The starting design is an 84-residue minibinder that lays two helices against a helical patch of its target, the ATP-dependent Clp protease adapter protein ClpS. Every verdict on binding is a prediction from a modelled interface, with neither structures nor outcomes measured.

Target sequence: MHASSQIRLTFNQDHPAEHEDDSSGIAVQESKPALQAPPMYKVVLFNDDYTPMDFVVEVLETFFGMNRELATKIMLTVHTEGRAVCGVYTRDIAETKAMQVNQYARESQHPLLCEIEKDG

Starting binder: QERRRFRGRRSRRERRREARRLLRRALIFQRHFERFLAERGGEAARELRREARREIKEGVYRRIRERFGLEEREIEELWREVRQ

From the binder's first helix, Phe29, Phe33 and Phe36 cover a largely hydrophobic surface around target Met53, Met75 and Leu76. Its second helix rests Leu48 on target Thr72 and Lys73, and Ala52 and Ile56 on target Leu76. Binder Arg25, Arg40 and Arg62 form salt bridges with target Asp49, Asp54 and Glu81, respectively.

All substitutions are in the binder. Each mutant is built from and compared with the reference, the best design so far.

## Mutant 1

What do phenylalanine in place of His32 and tryptophan in place of Ala52 do to the interaction?

Prediction: They loosen it greatly.

No reliable binding pose emerges. His32 only grazes target Met53 in the reference, whereas Ala52 sits against target Leu76. Tryptophan may be too large for that space, though neither substitution is tested alone.

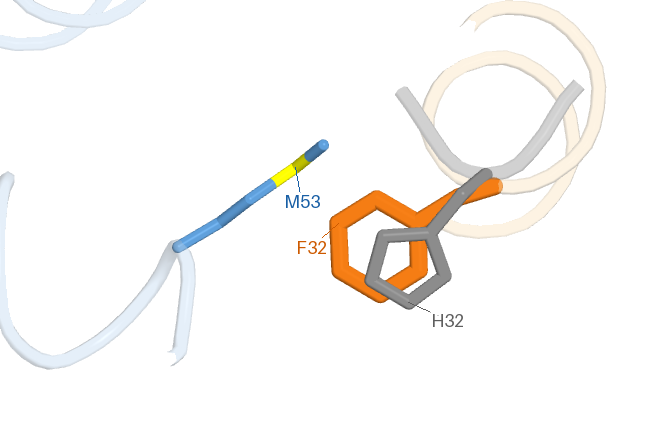
Phenylalanine in place of His32 near target Met53, with the old side chain gray, the new one orange and the target's residues blue. Each close-up shows one of several predicted models, with close polar atoms joined by dashes; some don't hold up in repeat predictions, and the text doesn't count them.

## Mutant 2

With proline in place of Arg40 and glutamate in place of Ala52, does the binder attach better?

Prediction: No, it attaches far less well.

The binder cannot be placed with confidence. Proline removes the charge that pairs with target Asp54 and may distort the helix, while glutamate would bring a charge against hydrophobic target Leu76. Either could be costly.

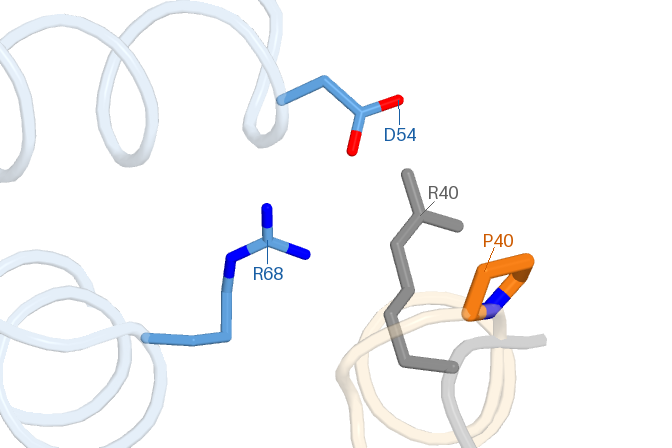
Proline in place of Arg40, with target Asp54 and Arg68.

## Mutant 3

Where does a mutant with leucine in place of His32 and tyrosine in place of Phe33 land relative to the reference?

Prediction: Far below it.

Phe33 nestles among target Met53, Thr72, Met75 and Leu76. Tyrosine adds a hydroxyl that needs room and a hydrogen-bond partner, and may find neither here. With no dependable pose, leucine cannot be excluded as a cause.

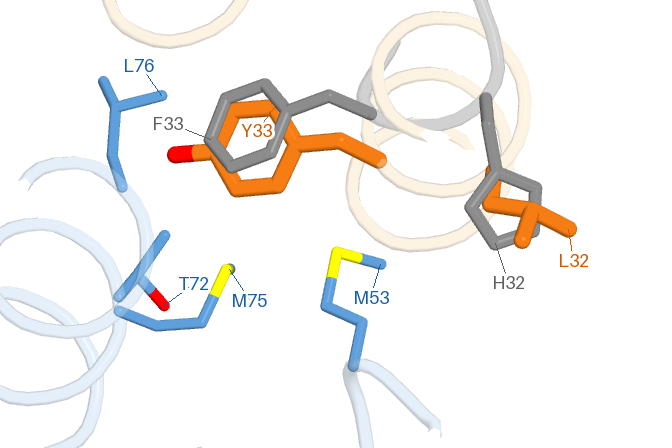
Tyrosine in place of Phe33 and leucine in place of His32, with target Met53, Thr72, Met75 and Leu76.

## Mutant 4

What is the binding consequence of lysine in place of His32 and glycine in place of Ala52?

Prediction: Negligible.

Lysine brushes target Met53 as histidine does, and glycine keeps only a faint contact with target Leu76. Position 52 apparently tolerates shrinking. The reference stays the same.

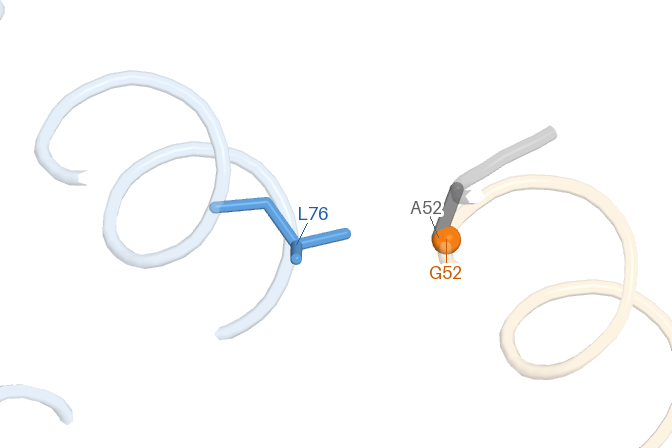
Glycine in place of Ala52, with target Leu76.

## Mutant 5

Do glutamate in place of Arg40 and serine in place of Ala44 improve or worsen binding?

Prediction: Neither; the pair looks neutral.

Arg40 pairs with target Asp54 but lies near the like charge of target Arg68. Glutamate pairs with that arginine instead, plausibly an even trade. Serine, like alanine, hardly reaches target Glu69.

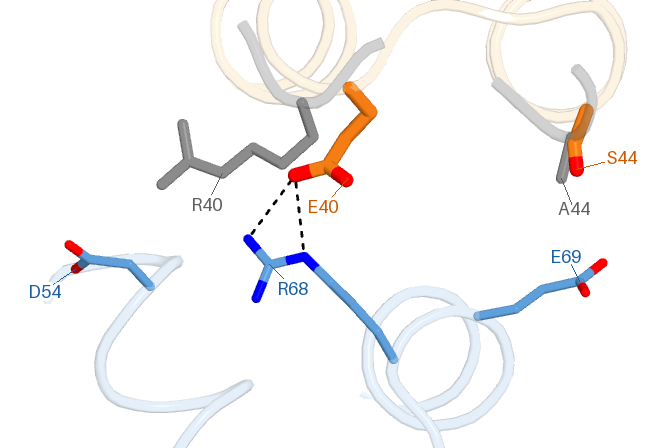
Glutamate in place of Arg40 and serine in place of Ala44, with target Asp54, Arg68 and Glu69.

## Mutant 6

How do serine in place of Phe29 and threonine in place of Arg63 look for binding?

Prediction: Very poor; binding deteriorates sharply.

No convincing complex results. In the reference, Phe29 lies against target Met53, Leu76 and His79, and Arg63 hydrogen-bonds to the backbone of target Thr80. Small, polar serine probably cannot fill the space the ring leaves.

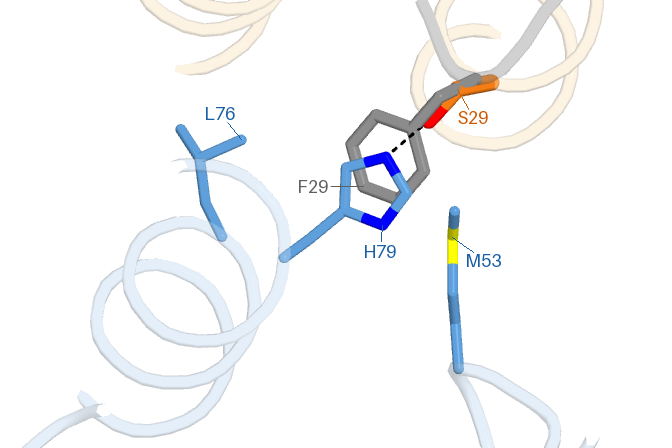
Serine in place of Phe29, with target Met53, Leu76 and His79.

## Mutant 7

What happens to the interaction with tryptophan in place of Leu48 and asparagine in place of Arg62?

Prediction: It becomes much looser.

Tryptophan keeps leucine's contacts with target Thr72 and Lys73 and also reaches target Glu69. The shorter, neutral asparagine gives up the salt bridge to target Glu81. That loss may dominate, although tryptophan's bulk could also hurt.

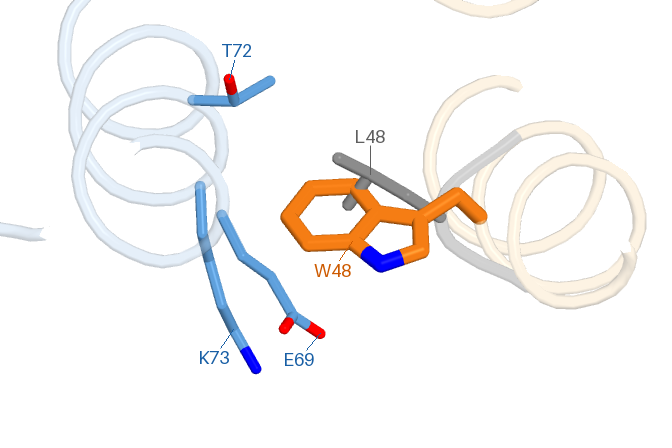
Tryptophan in place of Leu48, with target Glu69, Thr72 and Lys73.

## Mutant 8

Does the binder attach better with tyrosine in place of Phe36 and leucine in place of Ile56?

Prediction: No, much less well.

Tyrosine stays on target Met53 and Asp54 but loses target Val57 and Met75, suggesting that its hydroxyl suits this hydrophobic spot poorly. Leucine keeps target Leu76 and adds target Thr80, and binder Glu51 gains a salt bridge to target Lys73, apparently without making up the difference.

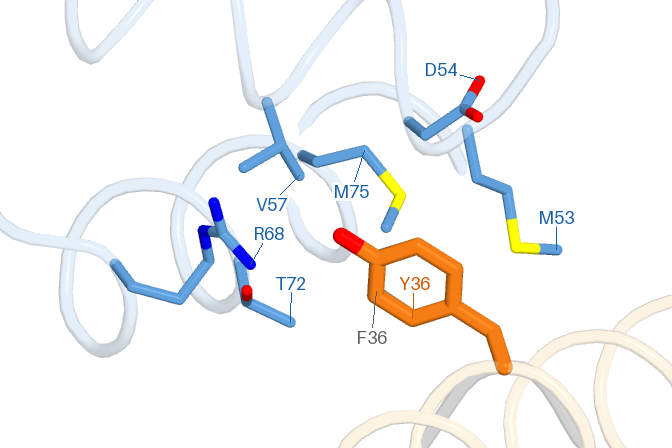
Tyrosine in place of Phe36, with target residues including Met53, Asp54, Val57 and Met75.

## Mutant 9

Where do isoleucine in place of Arg40 and glutamine in place of Arg63 leave the design relative to the reference?

Prediction: On par.

Isoleucine exchanges the salt bridge to target Asp54 for packing against target Arg68 and Thr72. Glutamine drops the hydrogen bond to target Thr80. Neither binder arginine seems essential, which points to Phe29 as the larger loss in mutant 6.

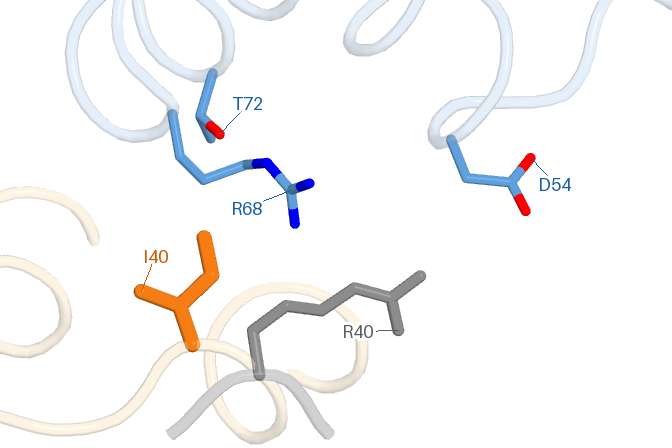
Isoleucine in place of Arg40, with target Asp54, Arg68 and Thr72.

## Mutant 10

Briefly, what follows for binding from serine in place of Phe29 and tyrosine in place of Phe36?

Prediction: Steep decline.

Both original rings touch target Met53, and with one removed and the other made more polar, the pose is uncertain. This fits the suspicions raised by mutants 6 and 8 without separating the substitutions.

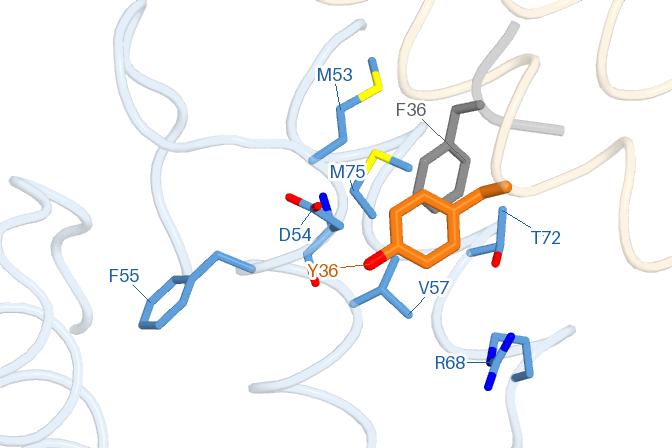
Tyrosine in place of Phe36, with target residues including Met53, Phe55, Val57 and Met75.

## Mutant 11

Is binding improved or worsened by methionine in place of Ala52 and lysine in place of Arg62?

Prediction: Greatly worsened.

Methionine may crowd target Leu76, and lysine, though still positive, may not reproduce arginine's bridge to target Glu81. Both ideas are tentative because the mutant has no trustworthy pose.

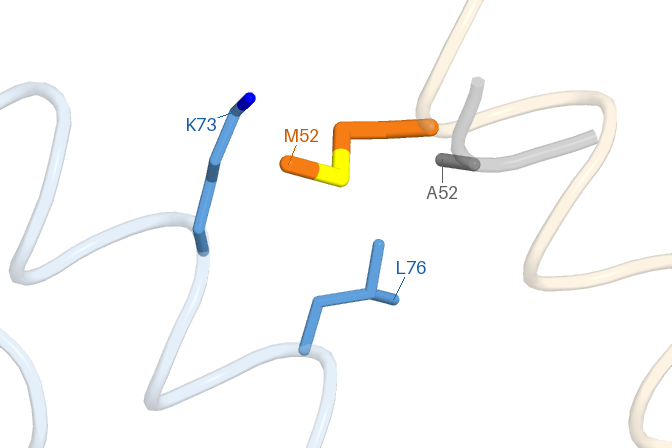
Methionine in place of Ala52, with target Lys73 and Leu76.

## Mutant 12

What is the outlook for binding with glycine in place of Phe33 and methionine in place of Phe36?

Prediction: Bleak; binding weakens greatly.

The binder's placement is unresolved. Both rings over target Met53 and Met75 are gone. Glycine likely leaves a cavity and a less stable helix, and flexible methionine may be a poor stand-in for a flat ring.

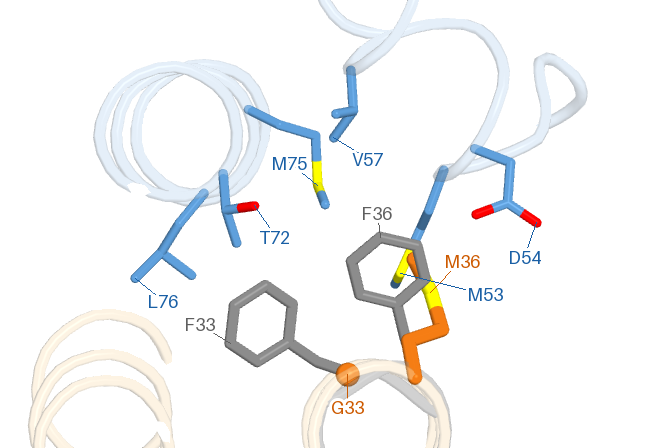
Methionine in place of Phe36 and glycine in place of Phe33, with target residues including Met53, Met75 and Leu76.

## Mutant 13

What do glutamine in place of Glu55 and alanine in place of Gly59 do to the interaction?

Prediction: They tighten it.

The original residues only skim the target. Glutamine now lies against target Leu76 and Thr80 and hydrogen-bonds to the latter, while alanine sets its methyl group on the same threonine. This uncharged patch plausibly prefers a neutral amide, and alanine may also steady the helix. Although binder Leu48 loses contact with target Thr72, this mutant replaces the starting design as the reference.

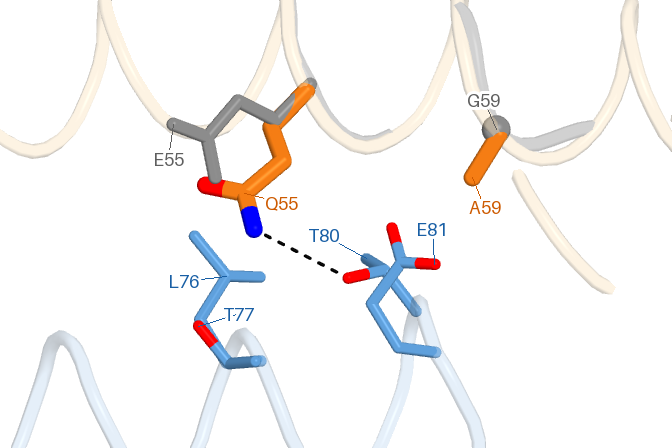
Glutamine in place of Glu55 and alanine in place of Gly59, with target Leu76, Thr77, Thr80 and Glu81.

## Mutant 14

With lysine in place of Arg25 and methionine in place of Gly41, does the binder attach better?

Prediction: Yes, it does.

Arg25 has no lasting target contact in the current reference, and lysine makes none either. Methionine reaches target Arg68, Glu69 and Thr72, which glycine leaves untouched, and binder Leu48 regains target Thr72. Packing against the carbon portions of these polar side chains is the likelier explanation, though it is not isolated. Both substitutions carry forward.

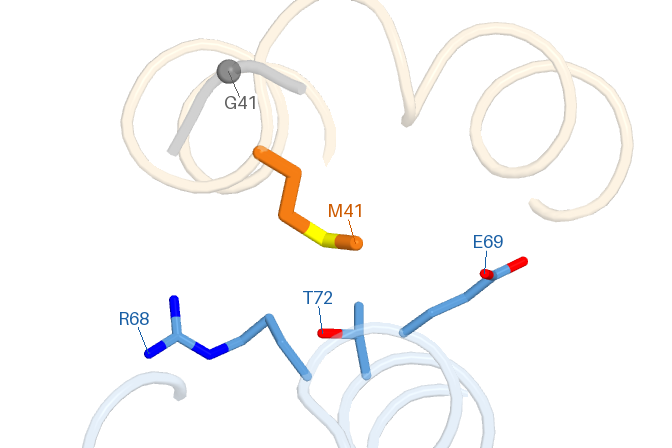
Methionine in place of Gly41, with target Arg68, Glu69 and Thr72.

## Mutant 15

Where does a mutant with leucine in place of Phe29 and phenylalanine in place of Glu51 land?

Prediction: Far below the reference.

Leucine loses target Leu76 and scarcely reaches target Met53 and His79. Position 51, previously unengaged, now touches target Lys73 and Leu76, but binder Met41 and Ala52 lose packing. Hydrophobicity alone may be insufficient at position 29.

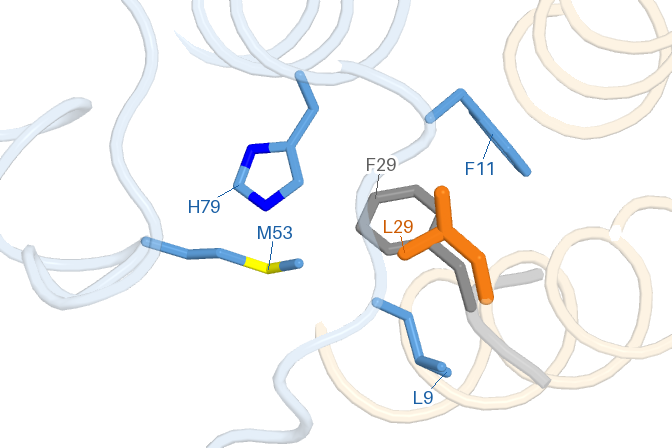
Leucine in place of Phe29, with target Leu9, Phe11, Met53 and His79.

## Mutant 16

In short, what is the binding consequence of aspartate in place of Phe29 and histidine in place of Glu51?

Prediction: Severe decline.

Aspartate hydrogen-bonds to target His79 and histidine leans on target Lys73, but these contacts seem a poor exchange for the ring's packing. Binder Met41 also slips off target Thr72, and binder Arg40 approaches the like-charged target Arg68.

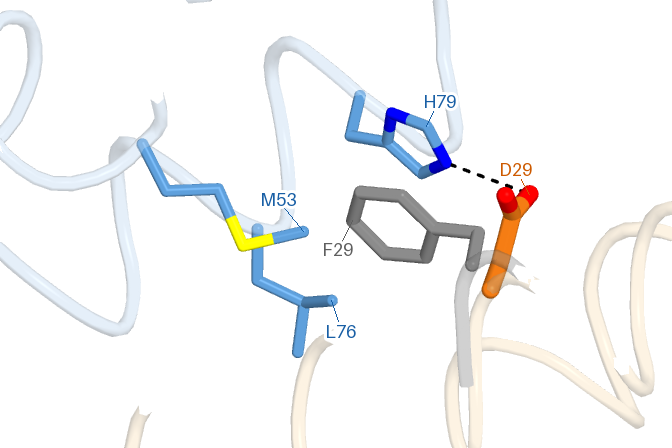
Aspartate in place of Phe29, with target Met53, Leu76 and His79.

## Mutant 17

Do lysine in place of Ala44 and arginine in place of Glu47 improve or worsen binding?

Prediction: They improve it.

Neither position steadily engages the target in the reference, and both now form salt bridges with target Glu69. Binder Glu51 also pairs with target Lys73, while binder Arg40 and Leu48 gain packing on target Asp54 and Glu69, respectively. These gains appear to outweigh Arg47's closeness to positive target Lys73 and some lost packing on target Thr72 and Leu76. Both substitutions are kept.

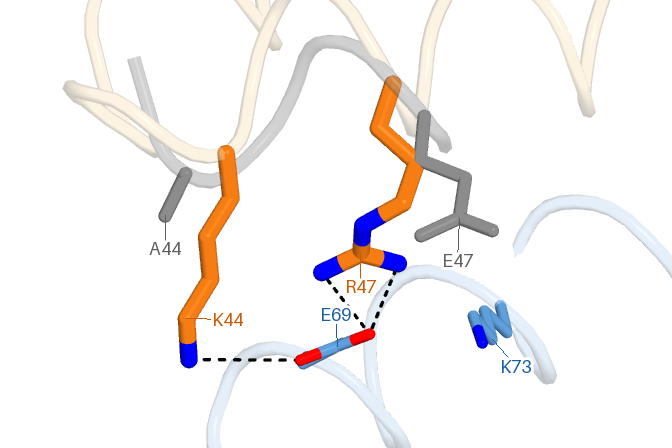
Arginine in place of Glu47 and lysine in place of Ala44, with target Glu69 and Lys73.

## What ClpS wants from a binder

Mutant 17 is the best design overall and is predicted to bind far better than the start, with a confidently modelled interface. It carries Lys25, Met41, Lys44, Arg47, Gln55 and Ala59.

Final binder: QERRRFRGRRSRRERRREARRLLRKALIFQRHFERFLAERMGEKARRLRREARRQIKEAVYRRIRERFGLEEREIEELWREVRQ

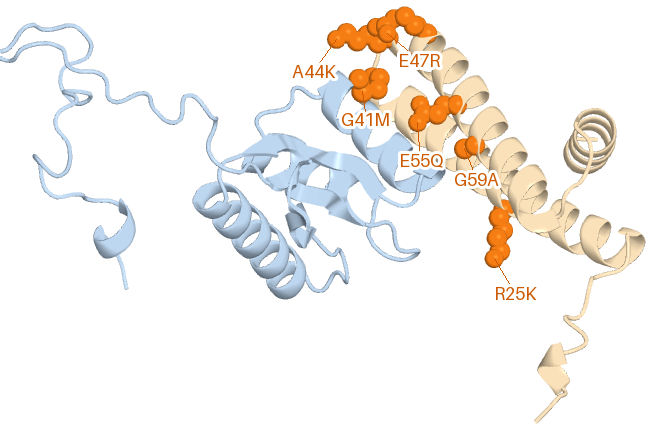
The final complex, with the target pale blue, the binder pale orange and side chains that differ from the start as orange spheres.

The predictions favor phenylalanine at binder positions 29, 33 and 36, covering the hydrophobic surface around target Met53. Around that core they favor a long hydrophobic side chain at 41, positive charges at 44 and 47 facing target Glu69, and a neutral amide at 55 with alanine at 59 against target Thr80. Position 40 accepts varied chemistry, and position 63 seems able to spare its hydrogen bond.

Because substitutions come in pairs, these individual roles remain inferences. With that caution, the predictions favor keeping Arg62 opposite target Glu81 and avoiding bulk or charge at binder position 52, proline at 40, and smaller or more polar replacements for the core phenylalanines.